The starting design is a 66-residue minibinder, two helices joined by an acidic loop, that lies across the NO VEIN C-terminal domain-containing protein from Pseudomonadota. All structures and binding outcomes here are computed, and none has been measured.

Target sequence: MFDHECAFLIANDRADLARKIEWTSQEHGDGAGYDIRSYAPDGRERLIEVKATRGGPTTDFFLTRTEREVSLERPDAWRLYRLHDLPKTPGLFQLKPPLEVAVNLSAETWRARF

Starting binder: SEEAAEKLIEKFAKKFAARMAALLLEEEEDEDDDELFEEVQEIFRELVEEMRPEFEELRKALEAES

Here is the predicted structure of the unmutated complex.
Amino acid sequence: MFDHECAFLIANDRADLARKIEWTSQEHGDGAGYDIRSYAPDGRERLIEVKATRGGPTTDFFLTRTEREVSLERPDAWRLYRLHDLPKTPGLFQLKPPLEVAVNLSAETWRARF
Amino acid sequence: SEEAAEKLIEKFAKKFAARMAALLLEEEEDEDDDELFEEVQEIFRELVEEMRPEFEELRKALEAES
């Protein structure tokens, strides 16, 4: 929901914003591992994943395989923005890789191969 | 109601996304990620204060439904 609305807003606001800021689409299926790509003025790439919850600040969240891989490959660029307690008393904080400093990670999905 | 909460979340998300996009475009040349996030938090707080009456009205409505 949030990612889809962000992409719609960028496409309709300004062409210059669309060129500098890339908003990923849920229609890709696999995902890019982040919601927003932008560039700092010095050329540094920024990769922002946004995860929202109606729950409190310590509510579990899930990472796709791609999100996890990007966080490991690009720790200097990848950030997670956590929005919590929506909509009643909204709060926001940031997490930086390695995520294990702040959270306990558990693998939840198995790929079966022959 | 759940519909009222979902509409308010969508309204907040649209406003926040627009402000964050504008902030990212206007970023200062020597600004690091921590400085950027402080600015993101500031626009977040400003938006929360702007929408506070709507959040409080929703809270009262949810309490009345129980």

The binder's F12, F16, M20, F37 and F44 cover a largely hydrophobic target surface that includes Y81, L83, L86 and L92. Its V48, F55 and L58 rest along the target's P87–P90 loop, while its E2, E27, D33 and D34 pair with basic target residues. Each variant is compared with the parent sequence, the best design up to that point.

With A21L and V48H in place, the binder is predicted to underperform the parent sequence by a wide margin. No reliable complex emerges. In the parent, A21 grazes target I10, I21 and W23, and V48 sits against target P90. Leucine may crowd the first site, or polar histidine may suit the proline poorly.

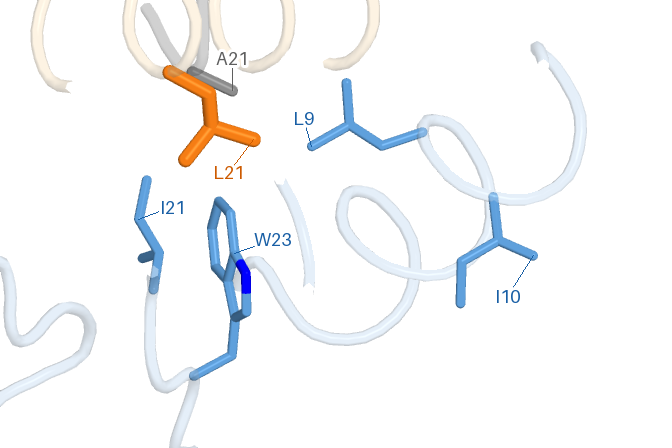
A21L near target I10, I21 and W23, with the old side chain gray, the new one orange and target residues blue. Here and below, any dashes link polar atoms that lie close in one sampled model; the text follows the consensus of the predictions, so the two can differ.

K14G and E39R on the binder: predicted binding is up on the parent sequence. Neither original residue holds a steady contact, and afterward G14 only brushes target E5. Elsewhere, binder F12 gains target P90, A17 gains target F2, and D33 packs against target R79. The benefit may be indirect, and both swaps carry forward.

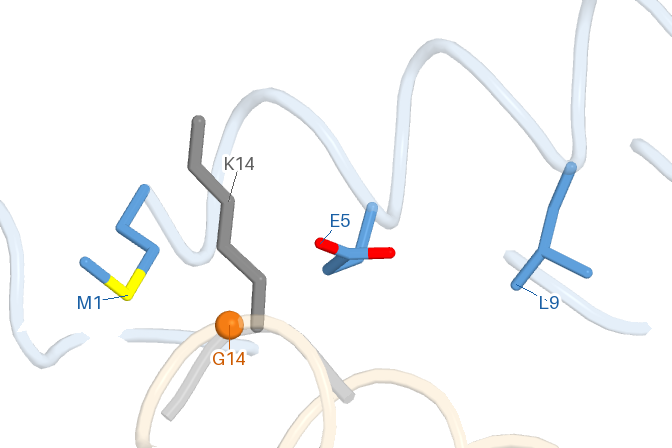
K14G near target M1, E5 and L9.

E6Q, L36G and V48L in the binder: likely a far poorer binder than the parent sequence. The complex cannot be modelled with confidence. Glutamine removes the charge that E6 pairs with target R54, glycine removes the side chain lying on target R46 and may weaken the helix, and leucine adds bulk at target P90. Any of these could be responsible.

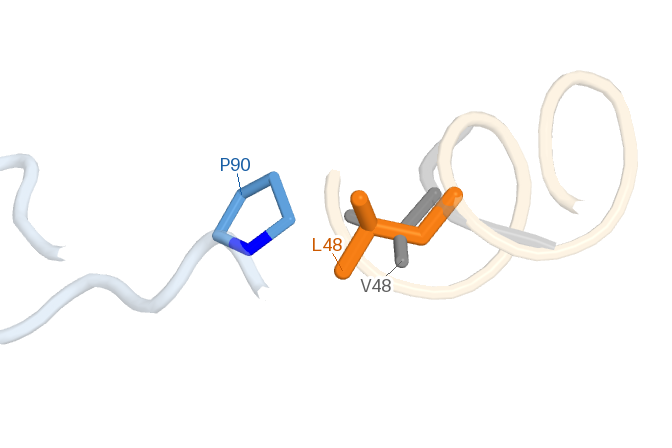
V48L beside target P90, overlaid on the earlier design's pose.

The L8F, D33E, F55M mutant should bind the target more avidly than the parent sequence. F8 retains target P87, and M55 retains P87 and P90. The longer E33 keeps the salt bridge to target R79 but trades R44 and R46 for K96. The binder shifts, bringing its A5, I9 and F12 onto target R54, A52 and L83, respectively, while giving up some other packing. This new seating may explain the gain, and all three swaps are kept.

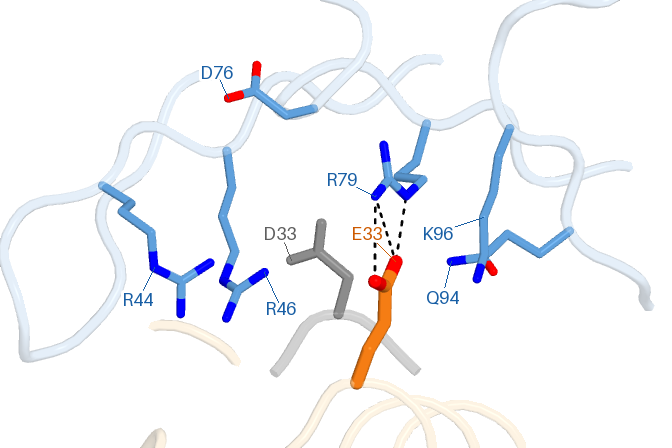
D33E among target R44, R46, R79 and K96.

With F12I, F16M and L62Q in place, the binder is predicted to fall far below the parent sequence. I12 keeps target L86 but loses L83, M16 keeps target L83 but loses V50 and Y81, and Q62 slackens the contact with target R54. The aromatic rings probably span this hydrophobic surface better than their replacements.

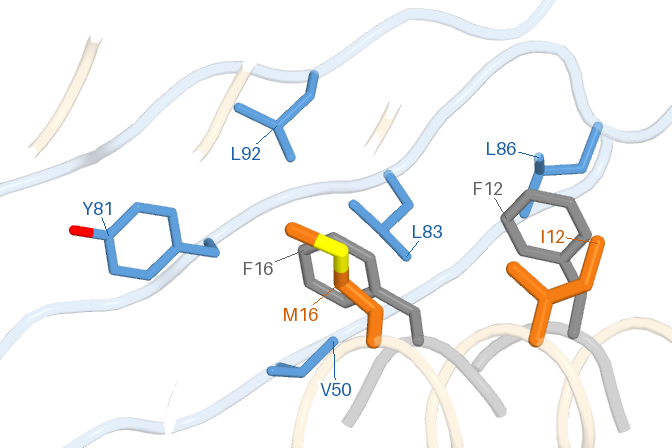
F16M and F12I over target V50, Y81, L83 and L86.

F12Y, A21V and E26Q on the binder: computed binding is sharply down, with no dependable placement on the target. Tyrosine brings a hydroxyl to the nonpolar site at target L83 and L86, and valine adds a branch where alanine already meets target I36. Either seems a likelier cause than changing E26, which has no stable partner in the parent.

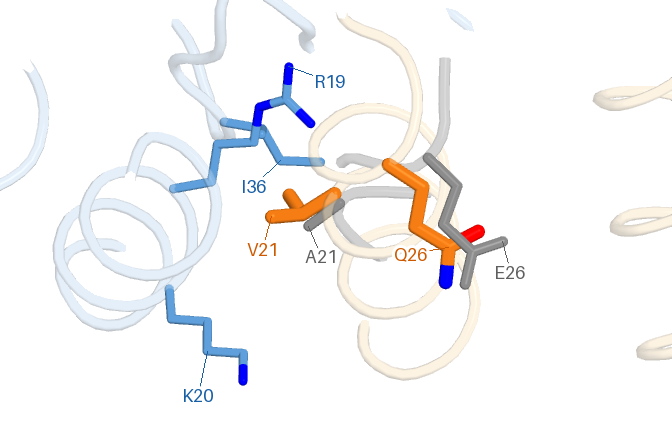
A21V and E26Q near target R19, K20 and I36, overlaid on the earlier design's pose.

I9T and E29P in the binder: likely a poorer binder than the parent sequence. The smaller, more polar T9 holds target A52 and L86 but lets go of R54, and P29 only skims target P41, where glutamate packs. Thinner coverage at both sites may outweigh the contacts gained with target L92.

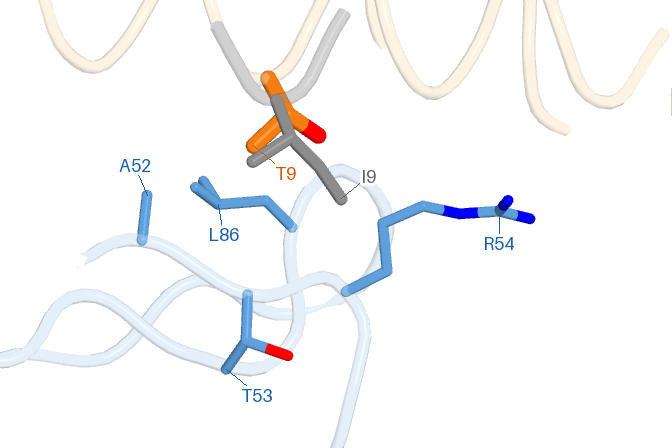
I9T beside target A52, R54 and L86.

The L24A, V48K mutant should bind much less avidly than the parent sequence. Alanine scarcely reaches target S38, and nearby binder M20 and A21 lose target I48 and I36. K48 still lies on target P90 but brings a charge to a nonpolar contact. Both lost bulk and misplaced charge are plausible causes.

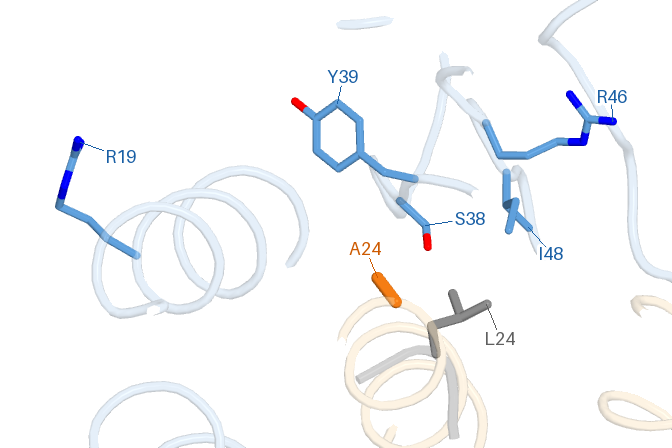
L24A near target S38, Y39, R46 and I48.

With L25S and L36Q in place, the binder is expected to underperform the parent sequence. Position 25 touches the target only lightly with either side chain, but Q36 loosens the packing on target R46, and binder E27 loses its salt bridge to that arginine. Leucine may be the better partner for the arginine's aliphatic stem.

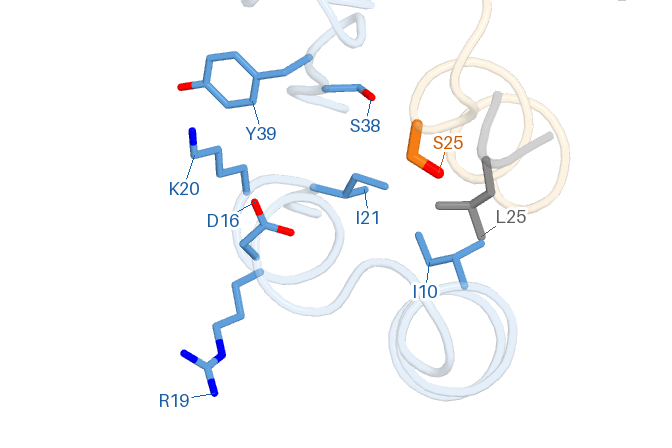
L25S near target K20, I21, S38 and Y39.

F12Y and F37L on the binder: predicted binding is far down, and the position of the binder is unresolved. In the parent, F37 spreads across target Y81, F93 and Q94, an area leucine would probably cover less fully. The hydroxyl at binder position 12 is again a suspect.

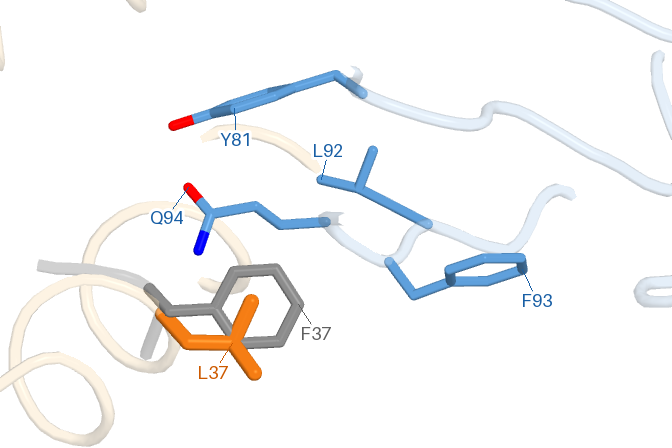
F37L against target Y81, L92, F93 and Q94.

E2H and A5K in the binder: likely much weaker than the parent sequence. No trustworthy complex forms. E2 lies lightly against target R54 and A5 packs on it, so removing an acid and adding a lysine may create repulsion there.

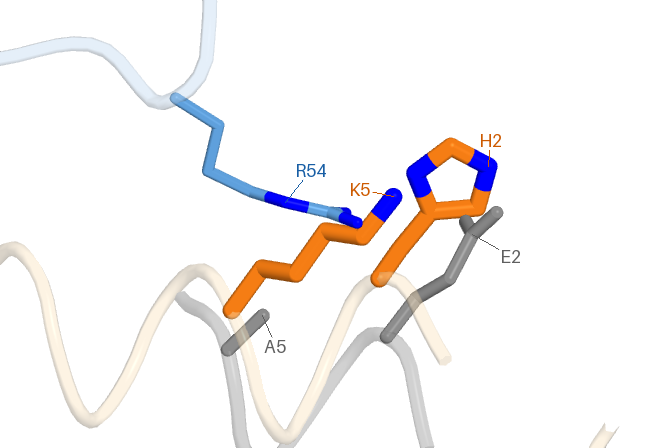
A5K and E2H near target R54, overlaid on the earlier design's pose.

The I43M, R59L mutant should bind more avidly than the parent sequence. Position 43 has no lasting target contact before or after. R59 only grazes target P87 and K88, whereas L59 packs against both, and binder F16 and F37 gain target L92. A nonpolar side chain plausibly suits the proline and avoids like charge beside the lysine, though its effect is not isolated. Both swaps carry forward.

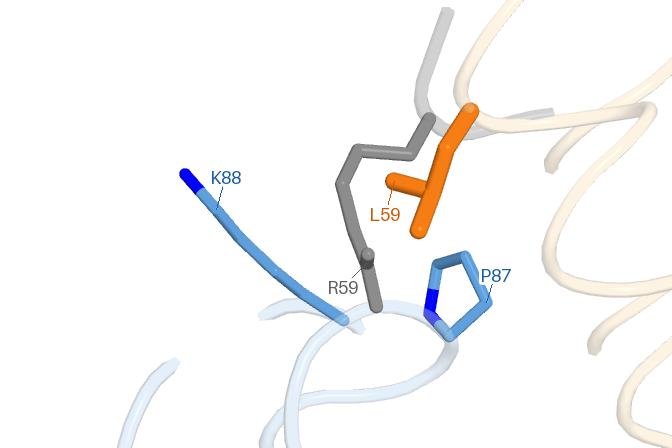
R59L beside target P87 and K88.

With E28R and L58V in place, the binder is predicted to roughly match the parent sequence. R28 gives up a marginal contact with target P41, and valine still reaches target P87, suggesting that a smaller hydrophobic residue suffices there. The parent stays.

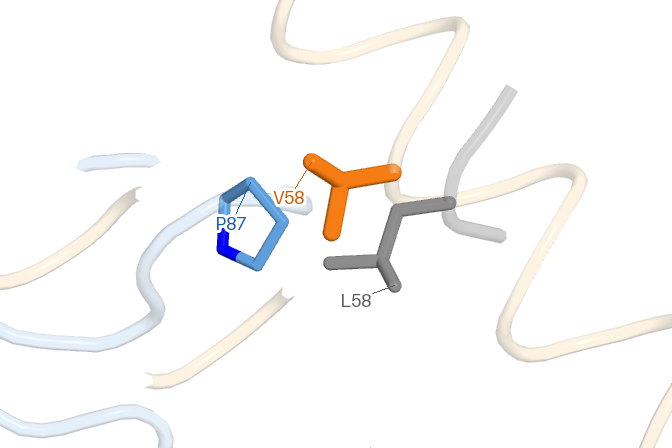
L58V against target P87.

A22E, E28R and V40I on the binder: modelled binding is essentially flat. Position 22 stays clear of the target, position 28 remains at the fringe of target P41, and I40 meets target Y81 as valine does. Binder E26 loses a salt bridge to target R14 without evident net cost. The swaps are not kept.

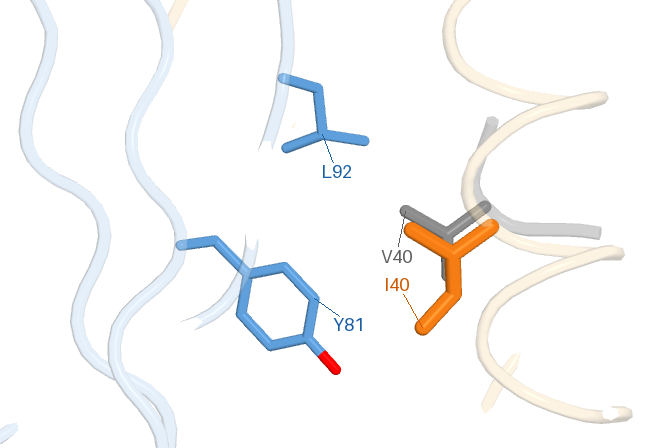
V40I beside target Y81 and L92.

F12Y and F16L in the binder: likely far poorer than the parent sequence. Y12 loses target L83, and L16 keeps L92 but loses V50, Y81 and L83. The binder's salt bridges to target R54 and R14 also disappear. Uncovering the hydrophobic center is the probable cause.

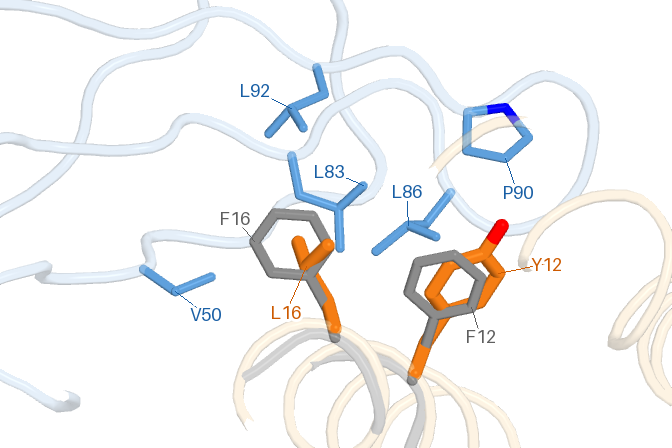
F16L and F12Y near target V50, L83, L86 and L92, with the old binder overlaid on the new pose.

The E28R, E65D mutant should bind about as the parent sequence does. R28 just brushes target P41, like the glutamate it replaces, and position 65 has no persistent contact. Both sites appear peripheral, and the parent is retained.

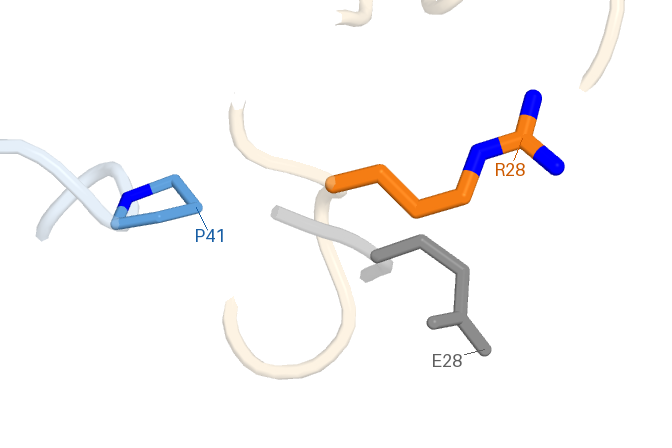
E28R near target P41.

The best design overall carries L8F, K14G, D33E, E39R, I43M, F55M and R59L. It is predicted to bind far better than the starting design, with a confidently modelled interface.

Final binder: SEEAAEKFIEKFAGKFAARMAALLLEEEEDEDEDELFERVQEMFRELVEEMRPEMEELLKALEAES

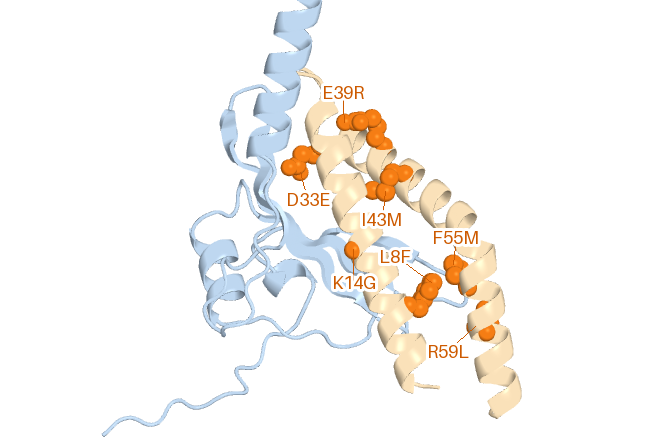
The final complex, with the target pale blue, the binder pale orange and side chains that differ from the start as orange spheres.

The predictions favor a binder that covers the target's V50, Y81, L83, L86 and L92 with hydrophobic side chains, notably phenylalanines at binder positions 12, 16, 37 and 44. Binder I9, M20, A21 and L24 extend this surface. Along the target's P87–P90 loop, they favor nonpolar residues at binder positions 8, 48, 55, 58 and 59. At the rim, they favor acids at binder positions 2, 27 and 33, facing target R54, R46 and the R79/K96 pair. Binder position 28 tolerates charge reversal, and positions 40 and 58 accept conservative swaps.

The models disfavor variants that replace F12, F16, F37 or V48, enlarge A21, trim I9 or L24, replace L36 with glycine or glutamine, or bring positive charge toward target R54. Because every variant combines swaps, these preferences for individual positions remain inferences.